Side-chain substitutions in a minibinder against TFIID subunit 12

The target was transcription initiation factor TFIID subunit 12 from Ditylenchus dipsaci.

Target sequence: MYPFARLKFPKLAANMDKISLEQMLKQMDSSARMENDVRDVLTDYVDDYLNQLLKKSCELAKHRGSKKLQMKDVEYALEHYFK

Starting binder sequence: QSEIAELAKKWIEQSMQEYVKENGEEVEEVDLEDEEEEDEKSSALVLFLAIFKSGLADLKKKGNKSLYKKVKSLFEELWKEIQ

Modelled complex:
């Protein structure tokens, strides 16, 4: 039997393989390095933050009567519900 | 136009698509056909920065001074690149 709860939490981390926090950091400064303890903390934080933000963004899209999530829903959520 | 802004936009777009795919309820898809690409890139950068600020505040509350200093140094470096 497949542990459902374990699979839910790493899904954004798997998504990060193609465009990752380290890739964005290297684009800013090619000499930059992210220590393993920093990477672990930020990866976990990023996943949790994105899940909460995107959940709210989908609620906003539904409230405006749409079945489609748009970037403006994310912008509104970020501006009004997240600092 | 900053290369990091474009990477951040792709990152958030992928995150939006994966979230809806995994958690699709009343919102079934992502609409990426908006014509205001500069606003989307700016919002993606703001999101990236907000995640670091929020993570930094959380580390300060938890009292992990070593990790706080490392993340703060990385945030200040990223802030210079975004300016």
């Amino acid at each position: 039997m497949y542990p459902f709860a374990r699979l839910k939490f790493p899904k954004l981390a798997a998504n990060m393989d193609k465009i990752s926090l380290e890739q964005m950091l290297k684009q800013m400064d090619s000499s930059a390095r992210m220590e393993n303890d920093v990477r672990d903390v930020l990866t976990d934080y990023v996943d949790d933050y994105l899940n909460q933000l995107l959940k709210k963004s989908c609620e906003l899209a539904k409230h405006r009567g749409s079945k489609k999530l748009q970037m403006k829903d994310v912008e509104y959520a970020l501006e009004h519900y997240f600092k | 136009q900053s290369e990091i802004a474009e990477l951040a936009k792709k990152w958030i777009e992928q995150s939006m698509q994966e979230y809806v795919k995994e958690n699709g309820e009343e919102v079934e898809e992502v609409d990426l056909e908006d014509e205001e690409e500069e606003d989307e890139k700016s919002s993606a950068l703001v999101l990236f920065l907000a995640i670091f600020k929020s993570g930094l505040a959380d580390l300060k509350k938890k009292g992990n001074k070593s990790l706080y200093k490392k993340v703060k140094s990385l945030f200040e470096e990223l802030w210079k690149e975004i300016q």

All structures and binding effects described here were computed, not measured.

The first mutant was E26→F/E35→Y/F48→I. In the binder's loop, E26 had formed a salt bridge with target K62 and E35 had lacked a stable partner, while F48 in helix 2 had touched target L21, M24 and M28. Predicted association improved, and this mutant became the incumbent, the design on which further swaps were made and judged. F26 lay against target K62, G65, S66 and K67, Y35 reached target M71, and I48 kept only target M24. The added aromatic packing may have helped, although no swap was isolated.

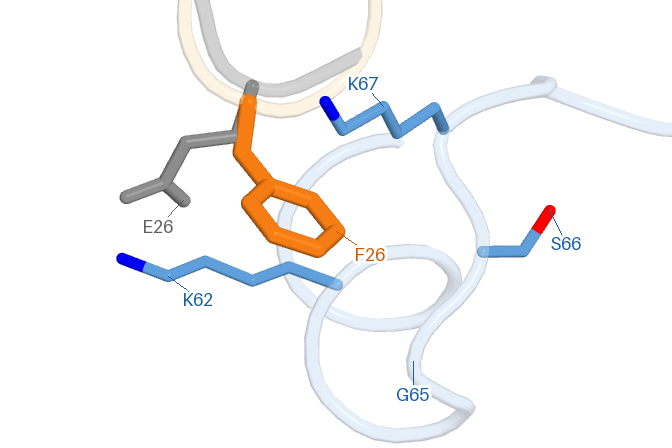
E26→F beside target K62, G65, S66 and K67, with the old side chain gray, the new one orange and target residues blue. Throughout, dashed lines are the polar contacts of just the one model drawn; only those that persist from model to model count as bonds in the text.

In Y19→K/F52→V/S54→A, Y19 of helix 1 had touched target L12, N51, L54, K55 and C58. In helix 2, F52 had met target L21 and L42, and S54 target Y49. The swaps appeared to hurt modelled binding. K19 gained a salt bridge to target D47 but left L12, K55 and C58, V52 made no lasting contact, and A54 added target Y45. The new contacts probably could not replace the packing of two aromatic rings.

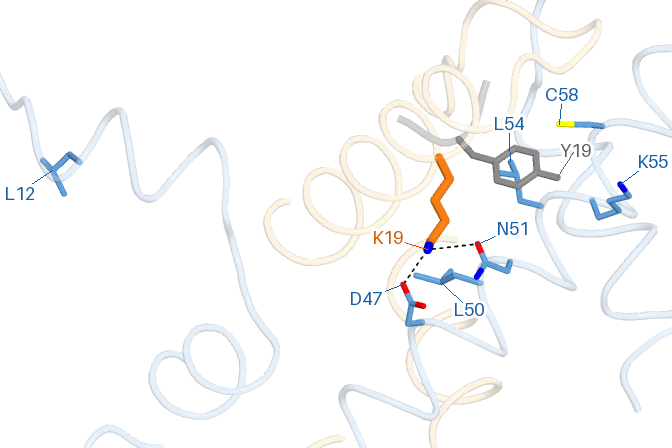
Y19→K among target D47, N51, L54, K55 and C58.

W11→F/E18→A/E81→N altered helices 1 and 3. W11 had touched target S20, V46 and L50, E18 target L12 and M16, and E81 target M28. The predicted interface became neither stronger nor weaker, and the swaps were not kept. F11 retained target V46 and L50, N81 retained target M28, and A18 only grazed the surface. A smaller ring apparently sufficed for this hydrophobic patch.

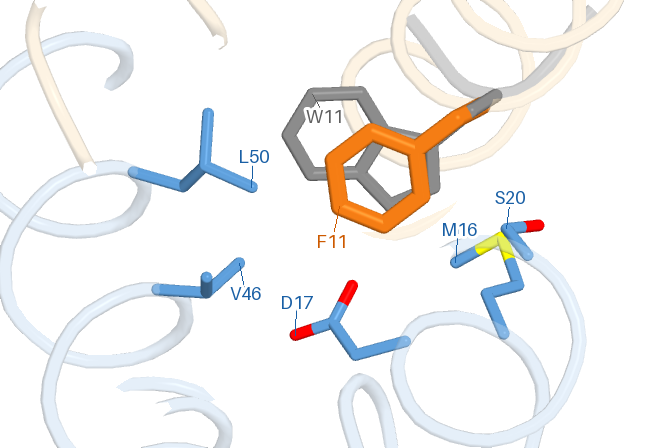
W11→F near target M16, S20, V46 and L50.

E29→Y changed a loop residue that had rested on target K68 and formed backbone hydrogen bonds with target K67 and L69. With it in place, the binder was predicted to fall far short of the incumbent. No reliable bound structure emerged, but glutamate plausibly suited this lysine-rich target loop better than a bulky, neutral ring.

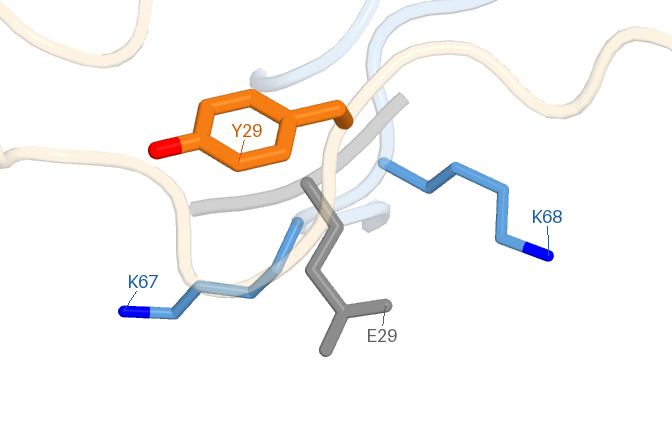
E29→Y beside target K67 and K68.

E77→M/L78→F/E81→T replaced three helix 3 residues that had touched target M28, with E77 also lying near the like-charged target D29. Computed affinity rose sharply, making this the incumbent. All three new residues touched target M28, and M77 also reached target L25. Relief of charge repulsion and a more hydrophobic face were likely contributors, though their shares were unknown.

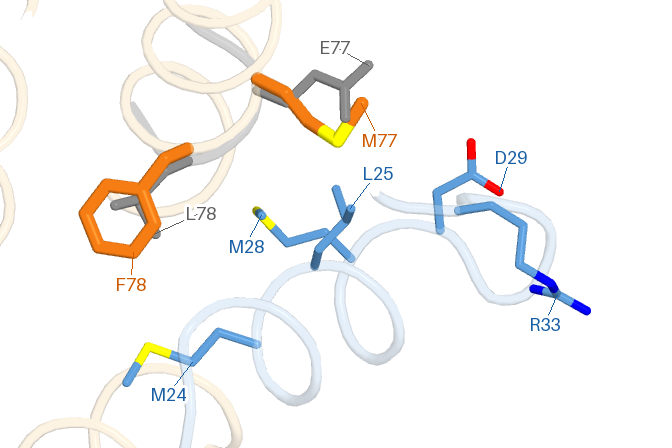
E77→M/L78→F near target M24, L25, M28 and D29.

In Y19→S/I48→F/I51→V, Y19 had touched target N51, L54, K55 and C58. In helix 2, I48 had met target M24, and I51 target Y45, V46 and Y49. Modelled association deteriorated severely, and the binder could not be placed with confidence. Shrinking positions 19 and 51 may have removed needed packing, although the return of F48 could also have mattered.

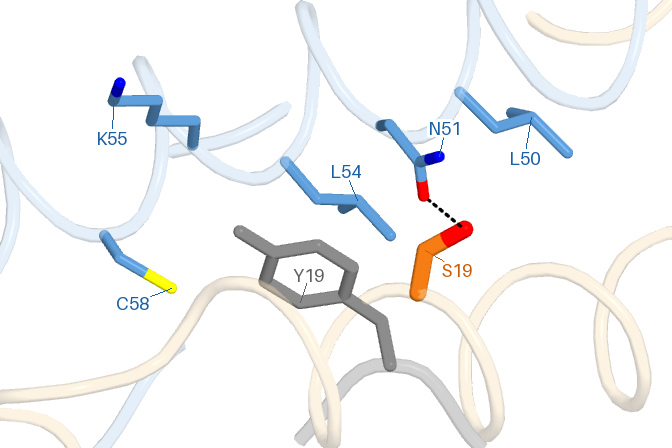
Y19→S among target N51, L54, K55 and C58.

Y19→I/E29→D/F78→E changed the same tyrosine, along with E29, by now salt-bridged to target K68, and F78, which had touched target M28. The combination was predicted to hurt binding badly and gave no dependable structure. Possible causes were the lost ring at 19, the shorter reach at 29 and a charge facing methionine at 78.

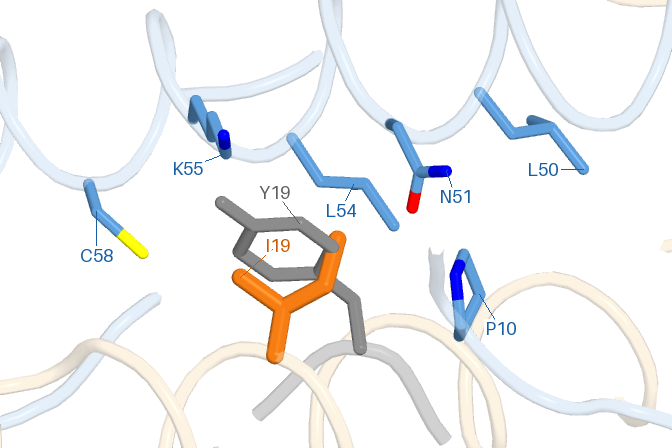
Y19→I among target L50, N51, L54, K55 and C58.

In E3→N/A8→I/L59→I, E3 and A8 of helix 1 had respectively touched target Q27 and grazed target M24, while L59 of helix 2 had met target Y45. The computed interface became much weaker. N3 kept target Q27, I8 packed against target M24, and I59 moved to target V41. Elsewhere, binder Y35 lost its hydrogen bond to target E75, but these shifts did not clearly explain so large a decline.

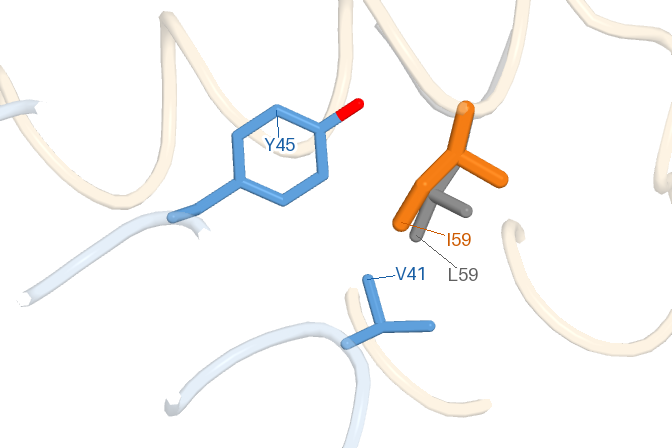
L59→I beside target V41 and Y45.

In L7→V/S15→L/E40→A, L7 of helix 1 had touched target M24, S15 had skimmed target L50 and L54, and E40 of helix 2 had met target M71. The mutant roughly matched the incumbent in predicted binding and was set aside. V7 touched target M24 and Q27, and A40 had no regular partner. L15 packed against target L50 as binder W11 lost that contact, suggesting that gains and losses cancelled.

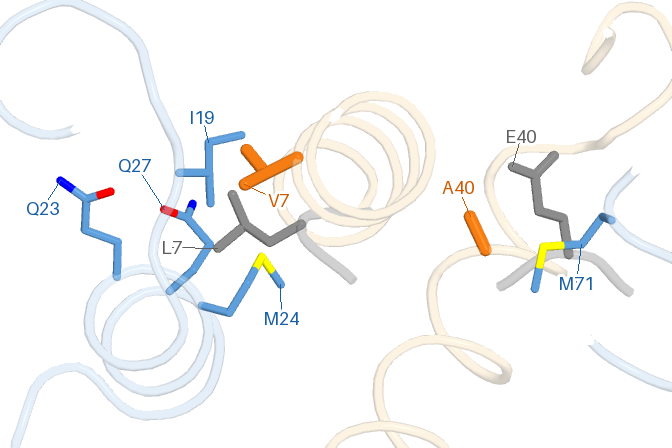
L7→V/E40→A with target M24, Q27 and M71.

E29→P replaced the glutamate that had paired with the backbone of target K67 and L69 and the charge of K68. Predicted affinity fell steeply. P29 only brushed target K68, and its backbone hydrogen bonds and salt bridge were gone. Proline has neither an amide hydrogen nor a charge, which probably accounted for the loss.

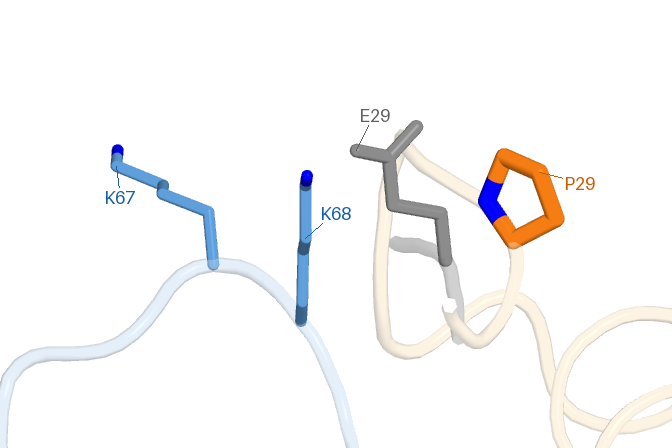
E29→P beside target K67 and K68.

F26→W enlarged the loop ring that had lain against target K62, G65, S66 and K67. Modelled association seemed to hold, and the incumbent kept F26. W26 packed against target K62 and K67 and hydrogen-bonded to the backbone of S66, suggesting that either ring could rest along the lysines' aliphatic stems.

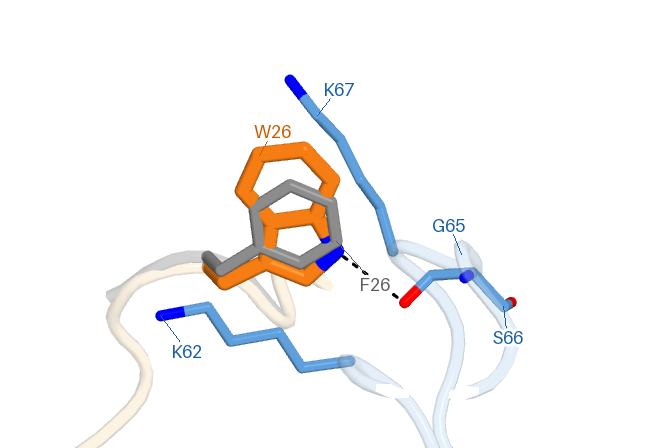
F26→W beside target K62, G65, S66 and K67.

In I4→S/E29→D/Y35→W, I4 of helix 1 had touched target M24, Q27 and M28, E29 had bridged to target K68, and Y35 had met target M71, K72 and E75. The swaps appeared to hurt computed binding greatly. S4 made little contact, and W35 kept only target M71, losing the hydrogen bond to E75. D29 preserved the backbone pairing but lost target K68, hinting that side-chain length mattered as well as charge, though any of these losses could have been responsible.

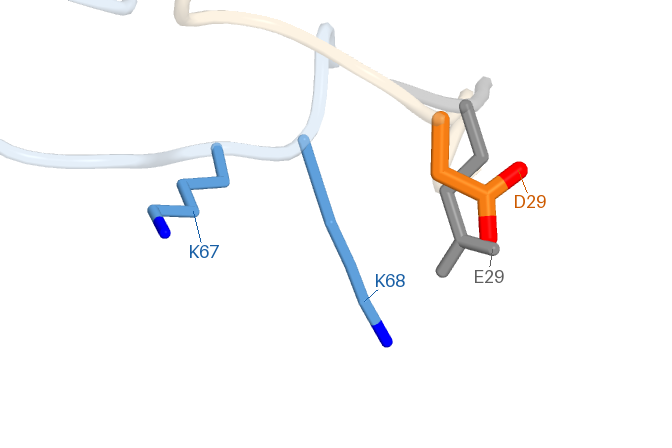
E29→D beside target K67 and K68.

In I4→V/E18→D/K70→M, I4 had occupied the same methionine patch and E18 had grazed target L12. K70 of helix 3 had touched target V38 and formed salt bridges with target E35 and D37. The predicted interface became far weaker, with no trustworthy arrangement of the chains. Removing the positive charge opposite two acidic residues was a plausible but unisolated cause.

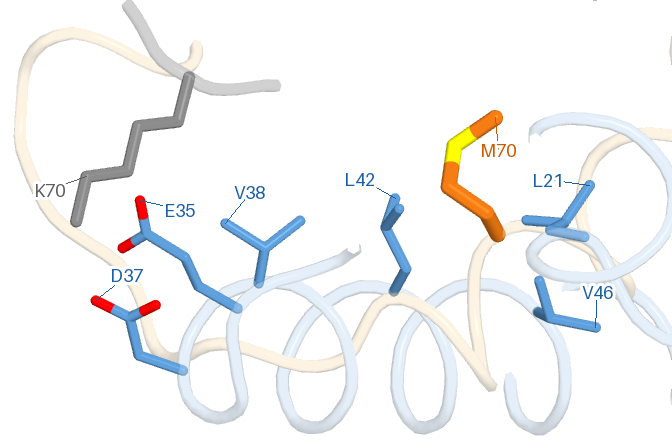
K70→M laid onto the incumbent's pose, near target E35, D37 and V38.

L74→I changed a helix 3 residue that had touched target L25. With it in place, the binder was predicted to outperform the incumbent, and replaced it. I74 met target M34 instead, while binder I48 gained target L21 and binder F78 gained target L21 and M24. The altered branching may have let helices 2 and 3 settle better against this hydrophobic surface.

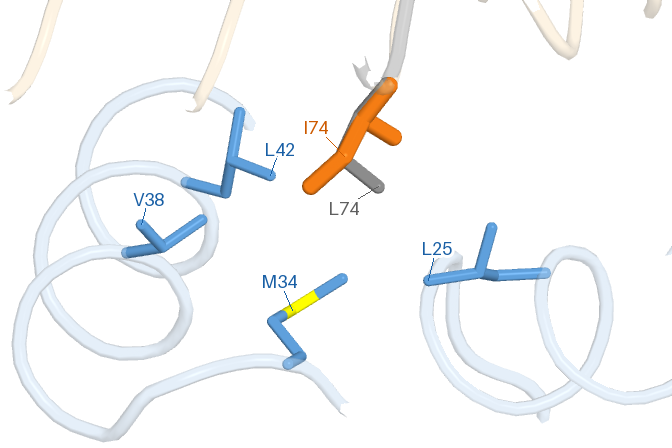
L74→I among target L25, M34, V38 and L42.

In V27→Q/E29→F/K70→Y, loop residue V27 had touched target C58, K67 and L69, E29 had bridged to target K68, and K70 to target E35 and D37. Computed affinity dropped sharply, and the binding mode was unresolved. The loss of both charged anchors, together with a polar group at a packing position, offered a likely explanation.

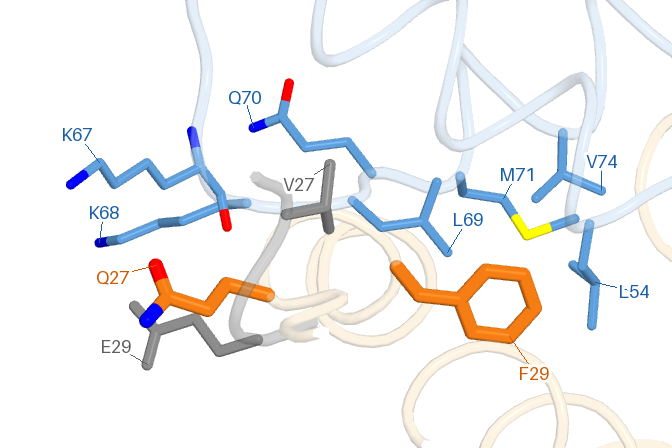
V27→Q/E29→F laid onto the incumbent's pose, near target K67, K68 and L69.

In I4→F/L7→I/K70→L, I4 and L7 had shared target M24 and Q27, I4 had also touched target M28, and K70 had paired with target E35 and D37. Predicted association deteriorated greatly, leaving no credible pose. Leucine could not supply the lysine's salt bridges, though crowding by F4 may also have contributed.

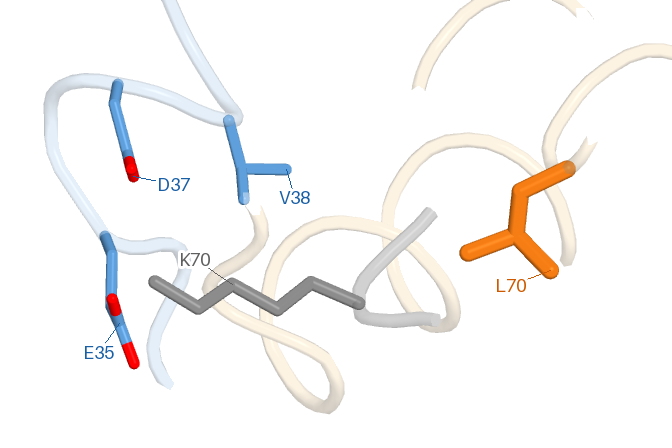
K70→L laid onto the incumbent's pose, near target E35, D37 and V38.

The best design overall carried E26→F/E35→Y/F48→I/L74→I/E77→M/L78→F/E81→T. It had a confidently modelled interface and was predicted to bind far better than the starting binder.

Final sequence: QSEIAELAKKWIEQSMQEYVKENGEFVEEVDLEDYEEEDEKSSALVLILAIFKSGLADLKKKGNKSLYKKVKSIFEMFWKTIQ

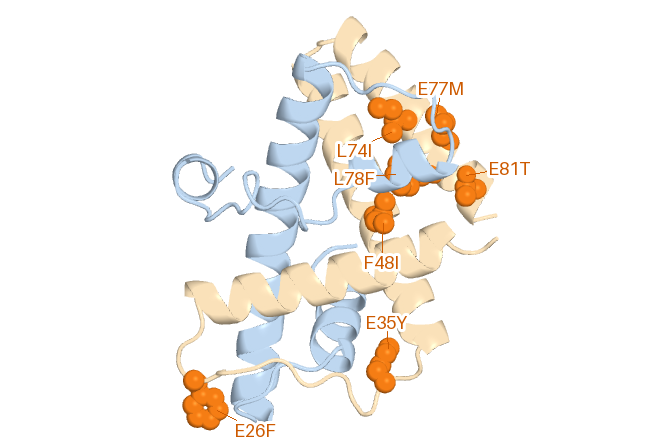
The final complex, with the target pale blue, the binder pale orange and side chains that differ from the start as orange spheres.

The predictions favored a largely hydrophobic face on binder helix 3, with I74, M77, F78 and T81 covering target L21, M24, L25, M28 and M34, and no acid beside target D29. Of the retained swaps, only L74→I was tested alone. In the binder's loop, they favored phenylalanine or tryptophan at 26 against target K62 and K67, and tyrosine at 35 against target M71 and E75. Binder I4, W11, Y19, I48, I51 and F52 supplied further packing, with phenylalanine apparently tolerated at 11.

They also favored complementary charges, with binder E29 beside target K68, its backbone paired with the target loop, and binder K70 opposite target E35 and D37. Tyrosine and proline at binder position 29 were the clearest choices to avoid, since each alone greatly weakened predicted binding. Every mutant that replaced binder I4, Y19 or K70 also fared worse, although always alongside other swaps.